# Tuning a helical minibinder against a YebG family protein

The target was a bacterial YebG family protein with this sequence: MAVITKYVVVRNGVELDKEFLVKKEAEAYDKMLDAAENLAAFIKDRDLDIELEDSTVDAISVFLAKNGPEVVRILKGLKPMEAPAKKPQAKNGETQEVAVKKKAPAAKTGPKGK

The starting design was a minibinder of 90 residues: SEEKIVKQILKFKKQFRKYRKERNRLLREGGKKSLEEAEEMLLFMLIMGALAYIYLKKQIGNVTFEQALYLLSADDDEKMIKEYIKRINN

Co-folded model of the target and the binder:
């Protein structure tokens, strides 16, 4: 194919450097930047007890806007990346005769309530 | 310097825990207004996670957001944080 169509996002009269082959991806990127601007304004308006440069706030805002659904999912109860966890856990649904644990009636939903 | 990294993570962790405690309180209260404030606390927790991620990525380079969030959310103390940072750095 000798012809390629590319889409760019224009914000405040300025073309951004990113190029997209699919129009819907460009539109989604533009919406993500709208969300990032709202997040940045929100962060700047709040007292987080941490000094943040504007460039850092912008980076946080773009990161969260780009990854919103996944970040929310991870935070709401999915385990972080595997590491030595200190939390006690009720046994899972596996039956284990071999001395280690049993799916006792103890719930996996303990105090965290799934 | 690992000591600087750990010290900074402990500062982020302190704020993250403050927001998490407040969020948990608001969720227990229930009601429309408390649940809206709980969502705001969740956003603050996410901001701390993103801040830790951006910081660690700059310092170590090989870090994921899930690893940064684990560092803030786990009950680990300074020694466990040092150990985890060493693992990521390798």
């Amino acid at each position: 194919m000798a012809v390629i169509t590319k889409y760019v996002v224009v914000r405040n009269g300025v073309e951004l450097d990113k190029e997209f082959l699919v129009k819907k991806e460009a539109e989604a990127y533009d919406k993500m930047l709208d969300a990032a601007e709202n997040l940045a304004a929100f962060i700047k308006d709040r007292d987080l007890d941490i000094e943040l440069e504007d460039s850092t706030v912008d980076a946080i805002s773009v990161f969260l806007a780009k990854n919103g659904p996944e970040v929310v999912r991870i935070l709401k109860g999915l385990k972080p990346m595997e590491a030595p966890a200190k939390k006690p856990q009720a046994k899972n649904g596996e039956t284990q005769e071999v001395a280690v644990k049993k799916k006792a009636p103890a719930a996996k939903t303990g105090p965290k309530g799934k | 310097s690992e000591e600087k990294i750990v010290k900074q993570i402990l500062k982020f962790k302190k704020q993250f825990r403050k927001y998490r405690k407040e969020r948990n309180r608001l969720l227990r209260e229930g009601g429309k207004k408390s649940l809206e404030e709980a969502e705001e606390m969740l956003l603050f927790m996410l901001i701390m996670g993103a801040l830790a991620y951006i910081y660690l990525k700059k310092q170590i380079g090989n870090v994921t957001f899930e690893q940064a969030l684990y560092l803030l959310s786990a009950d680990d103390d300074e020694k466990m944080i040092k150990e985890y940072i060493k693992r990521i750095n390798n």

The site on the target was mostly helical, with a surface that included F42, I43, A59, I60, F63, L64, V71, I74 and L75. Target loops supplied R46, L48, I50 and L52, as well as the stretch from L78 to M81.

All structures and outcomes described here came from computation, and none was measured in an experiment. Each variant was made from, and compared with, the best design so far, called the working design. At first that was the starting sequence, which could not be placed reliably on the target.

## L43A and F65P

The first design combined L43A in binder helix 2 with F65P in helix 3, and it ranked worse than the start. Neither design had a trustworthy pose, so contacts could not explain the difference. Alanine offers less hydrophobic surface than leucine and proline tends to disrupt helices, so either mutation could have been responsible. Both were dropped.

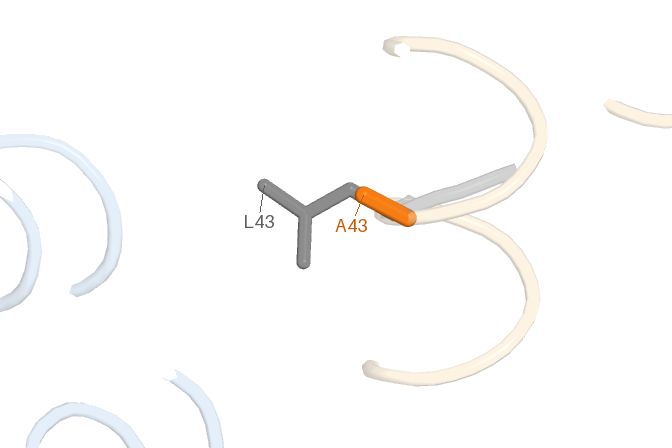
L43A, with the old binder overlaid on the new pose and no target residue near enough to draw; close-ups show old side chains in gray, new ones in orange and target residues in blue. Each close-up shows one of several predicted models, with close polar atoms joined by dashes; the text goes by what most predictions agree on, which may be fewer bonds.

## A50P

Placing proline at position 50, in binder helix 2, was computed to be unfavorable. Again there was no dependable pose to inspect. Proline lacks the backbone NH that helical hydrogen bonding requires, so a distorted helix was a plausible cause. The binder kept A50.

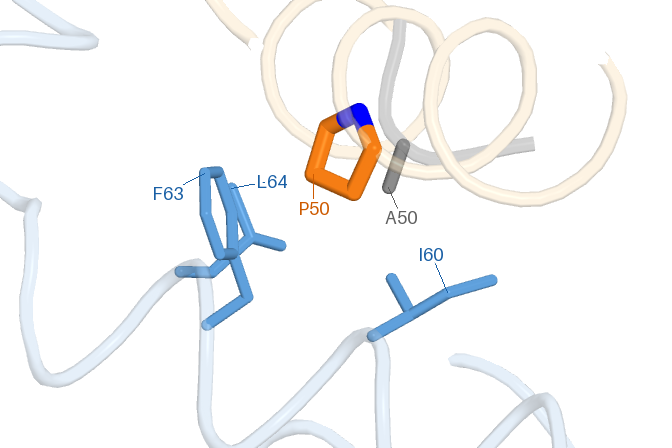
A50P beside target I60, F63 and L64, with the old binder overlaid on the new pose.

## I54L

I54L, further along helix 2, was predicted to strengthen binding. Where the isoleucine version had no clear placement, the binder now settled with L54 against target A59 and I60. The two side chains are equal in size, but leucine branches further from the backbone and is more comfortable in a helix. Either property may have helped it fit this nonpolar patch. The variant became the working design.

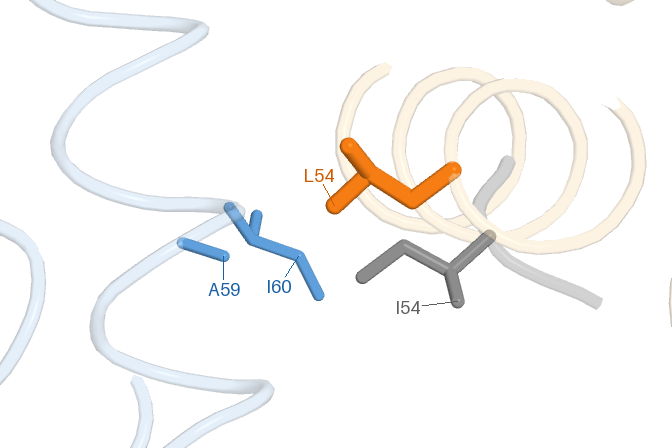
I54L beside target A59 and I60.

## F65M and R87K

Pairing F65M in helix 3 with R87K in helix 4 left the ranking about the same. Binder F65 had rested against target F63 and V71; in a shifted pose, methionine touched both and also reached target I74. Position 87 made no consistent contact as either residue. A flexible hydrophobic chain seemed able to stand in for the ring, but neither mutation was kept.

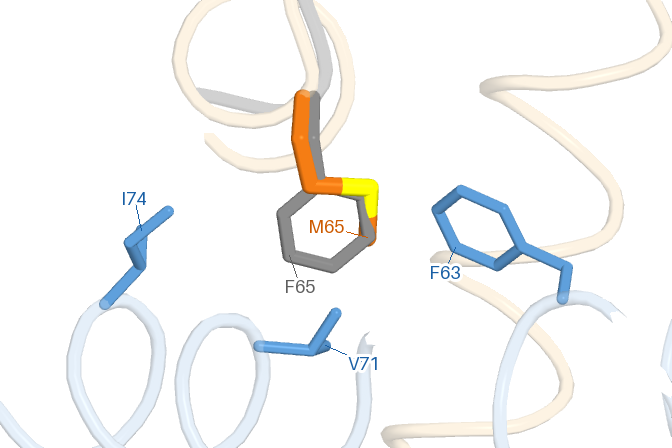
F65M with target F63, V71 and I74, the old binder superimposed on the new pose.

## L43R

L43R, in helix 2, produced a far poorer predicted binder. The leucine had lain against target L39 and F42, and with arginine the complex lost its well-defined arrangement. Pressing a charged group onto a hydrophobic surface strips it of water with little compensation, which probably contributed to the large setback. Leucine stayed.

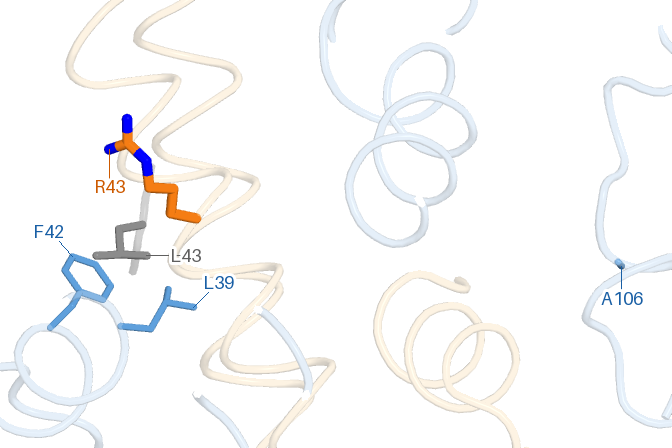
L43R near target L39, F42 and A106.

## F44Q

At the next binder position, F44Q was inferior by the score and was discarded. The phenylalanine had contacted target F42, R46 and L48, whereas the glutamine variant could not be positioned with confidence. An aromatic ring can lie against another ring, a leucine or the long side chain of an arginine, and a polar amide was presumably a poor substitute.

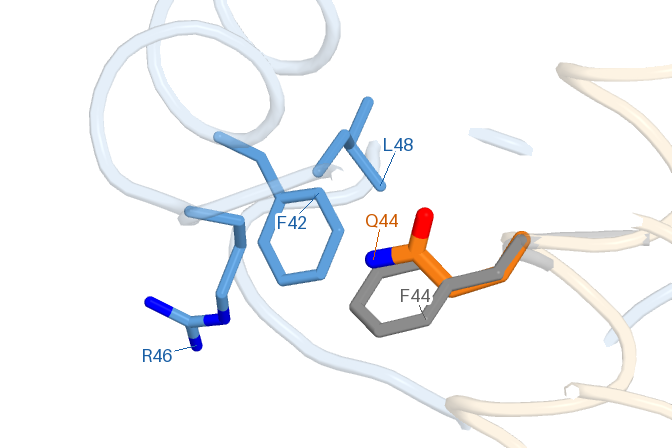
F44Q with target F42, R46 and L48, the variant superimposed on the earlier pose.

## L42Q

Changing binder L42 to glutamine, also in helix 2, was computed to be roughly neutral. The leucine had leaned on target L75. Glutamine instead formed a hydrogen bond to that residue's backbone and touched target L78.

The pose moved as well. Binder L43, A50 and L51 lost their respective contacts with target L39, L64 and I50, and binder E66 came close to the similarly charged target E70. The gains and losses may have cancelled out, and the mutation was not adopted.

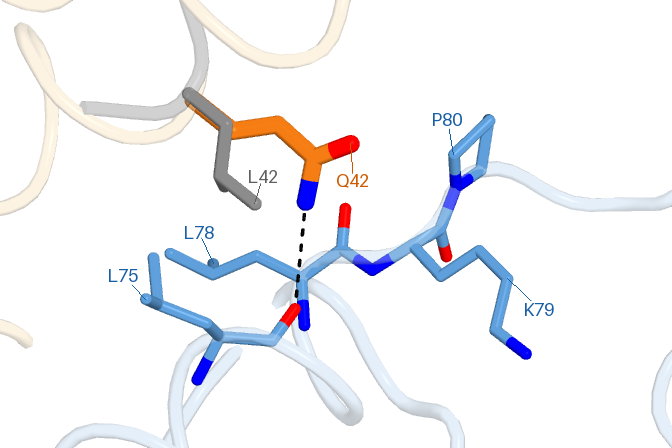
L42Q beside target L75, L78, K79 and P80, with the old binder overlaid on the new pose.

## L43M

L43M was predicted to weaken binding. In place of leucine's contacts with target L39 and F42, there was once more no reliable pose. Because methionine is uncharged and hydrophobic, charge alone could not account for the sensitivity of this helix 2 position. Leucine's compact, branched shape probably mattered too, and the working design retained it.

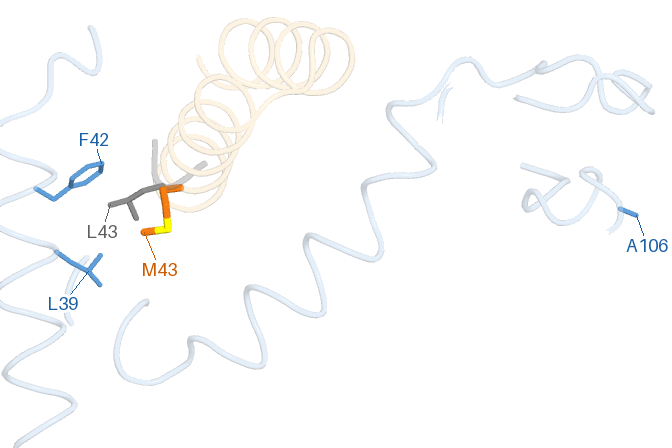
L43M near target L39, F42 and A106.

## E36Q

The design carrying E36Q in helix 2 ranked about level with the working design. Although the pose shifted, neither glutamate nor glutamine engaged the target steadily, suggesting that this charge mattered little to the interface. The binder kept E36.

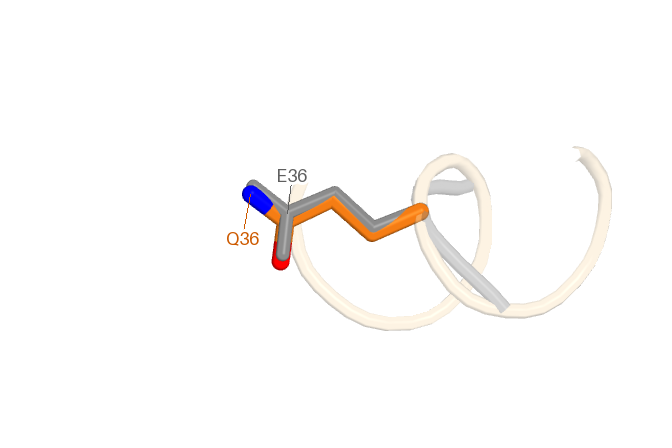
E36Q, with the old binder overlaid on the new pose and no target residue within drawing distance.

## E40R and M48G

Together, the helix 2 mutations E40R and M48G were computed to be strongly unfavorable. Binder E40 had formed a salt bridge with target R46, and binder M48 had covered target I50. The double mutant had no dependable placement.

Reversing the charge would turn an attraction into a repulsion, while glycine would remove a hydrophobic contact and loosen the helix. Their separate effects could not be told apart, and both were left behind.

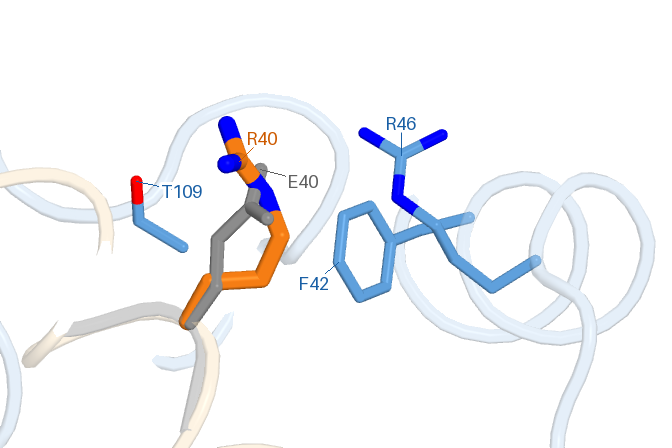
E40R with target F42, R46 and T109, the variant superimposed on the earlier pose.

## L51F

With L51F in helix 2, the design ranked worse. The leucine had nestled among target I50, L52 and I60, but the pose became uncertain with phenylalanine. Both residues are hydrophobic, so the likely problem was fitting a larger, rigid ring into that space. L51 remained in the binder.

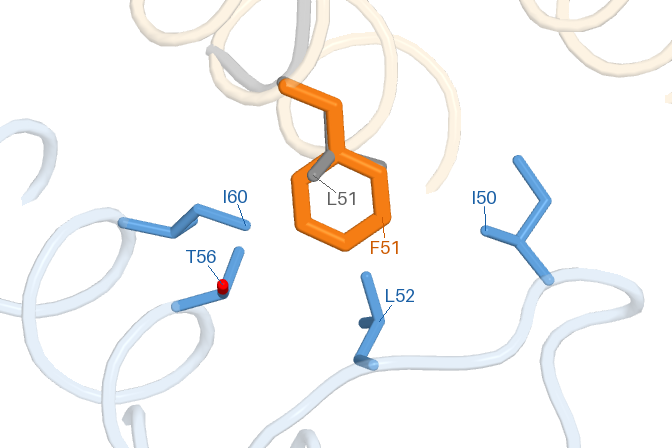
L51F among target I50, L52, T56 and I60, with the variant overlaid on the earlier pose.

## L27P

L27P, in binder helix 1, gave a poorer predicted binder and was set aside. The leucine had no lasting contact with the target, yet the proline variant could no longer be placed reliably. Loss of a direct contact therefore did not explain the result. More likely, proline disturbed a helix that held other residues in position.

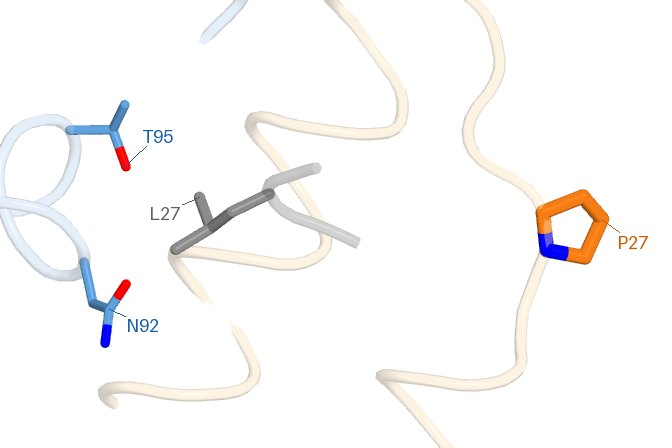
L27P near target N92 and T95, with the variant overlaid on the earlier pose.

## Q15F

Predicted binding was essentially unchanged by Q15F in helix 1. Both side chains lay against target D49 and I50, and a shift in pose let binder Y19 form a hydrogen bond to target D49. A partly charged, partly nonpolar patch may have offered the ring little advantage. The extra hydrogen bond brought no evident net gain, and Q15 was retained.

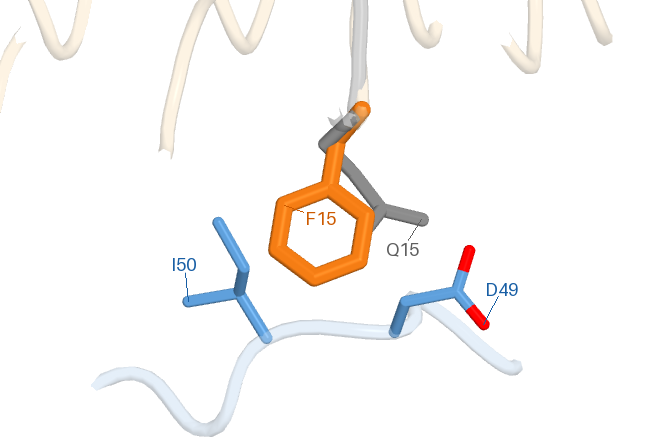
Q15F beside target D49 and I50, the old binder superimposed on the new pose.

## L46A

The helix 2 mutation L46A was superior by the score. Leucine had pressed against target V71 and L75, while alanine only grazed those two and target L64. As the pose adjusted, binder L42 gained a contact with target K76 and binder L43 lost its contact with target L39.

One reading is that the bulky leucine had held the surfaces apart, and a small, helix-friendly residue let its neighbours settle more comfortably. L46A joined I54L in the working design.

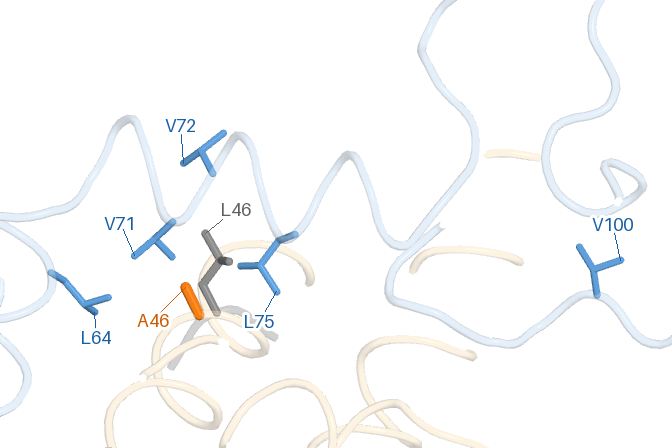
L46A with target L64, V71, V72, L75 and V100.

## Y19F and L69V

Combining Y19F in helix 1 with L69V in helix 3 was predicted to strengthen binding greatly. Binder Y19 had only brushed target L48, whereas F19 made fuller contact with it. Binder V69 preserved leucine's contacts with target I74 and L75 and added target L78. In the shifted pose, binder R20 also came to lie against target L78 and M81, forming a hydrogen bond to the backbone of target K79.

Removing the tyrosine hydroxyl may have suited a nonpolar neighbour, and the shorter valine may have allowed the target's loop at L78 to approach. Neither mutation was tested alone, so the credit belonged to the pair, and both were carried forward.

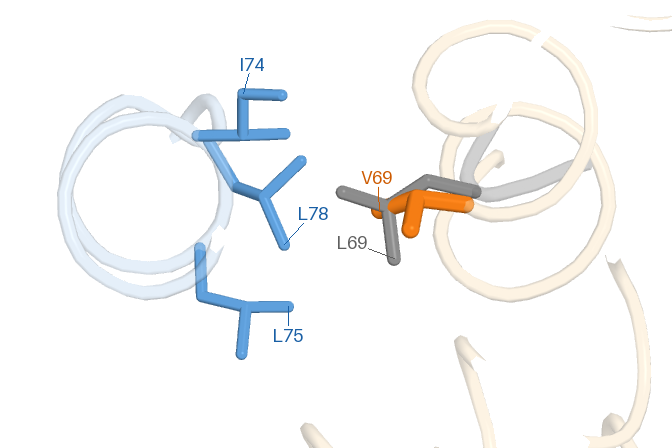
L69V beside target I74, L75 and L78, with the old binder overlaid on the new pose.

## D76I

D76I, in a binder loop, made no appreciable difference to the ranking. The pose moved, but neither aspartate nor isoleucine held a steady contact with the target. The added hydrophobic surface apparently had no partner, and the working design stayed as it was.

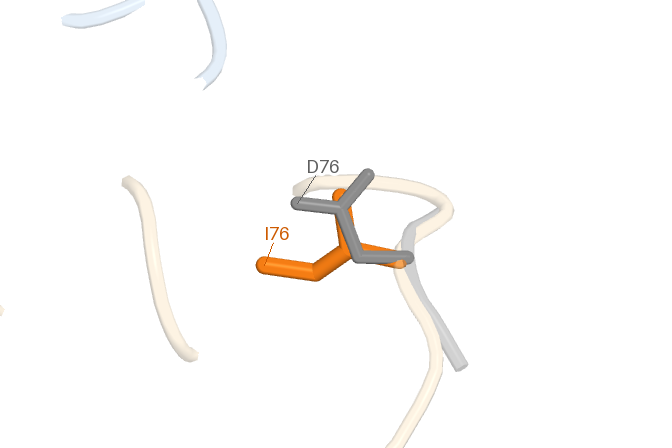
D76I, with the old binder superimposed on the new pose and no target residue close enough to show.

## The resulting design: Y19F, L46A, I54L and L69V

The best design overall had this sequence: SEEKIVKQILKFKKQFRKFRKERNRLLREGGKKSLEEAEEMLLFMAIMGALAYLYLKKQIGNVTFEQAVYLLSADDDEKMIKEYIKRINN

It ranked far better than the start and had a confidently predicted interface. Binder helix 2 supplied the largest share of the contacting residues, while helix 1 reached the target's loops and helix 3 met the surface around target F63, V71, I74 and L78.

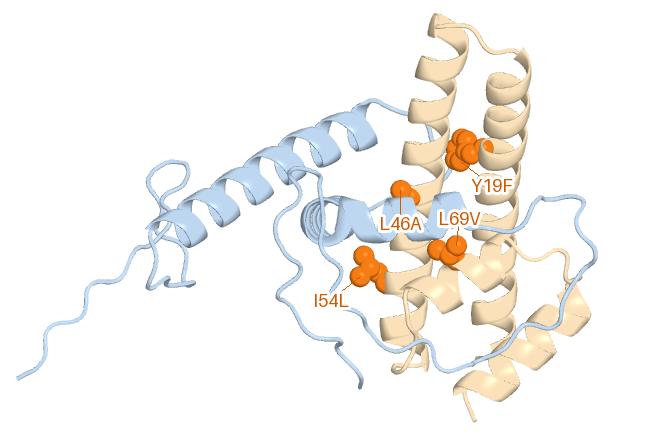
The whole final complex, with the target in pale blue, the binder in pale orange and side chains that differ from the start as orange spheres.

## What this target wants from a binder

The predictions favored a hydrophobic helical face with closely matched side chain shapes. On binder helix 2, that meant leucine at 43 against target F42, phenylalanine at 44 against target F42, R46 and L48, and leucines at 51 and 54 around target I60. At binder position 46, alanine was preferred to the larger leucine. An acidic residue at 40, facing target R46, and methionine at 48, on target I50, were favored too, though they were only tested together.

On the other binder helices, the predictions favored the pairing of F19, against target L48, with V69, against target I74, L75 and L78. Binder position 65 appeared to accept either phenylalanine or methionine, and positions 15, 36, 42, 76 and 87 tolerated the replacements tried.

The computed results argued against proline within the binder's helices, arginine or methionine at 43, glutamine at 44, a bulky ring at 51, and a positive charge at 40 combined with glycine at 48.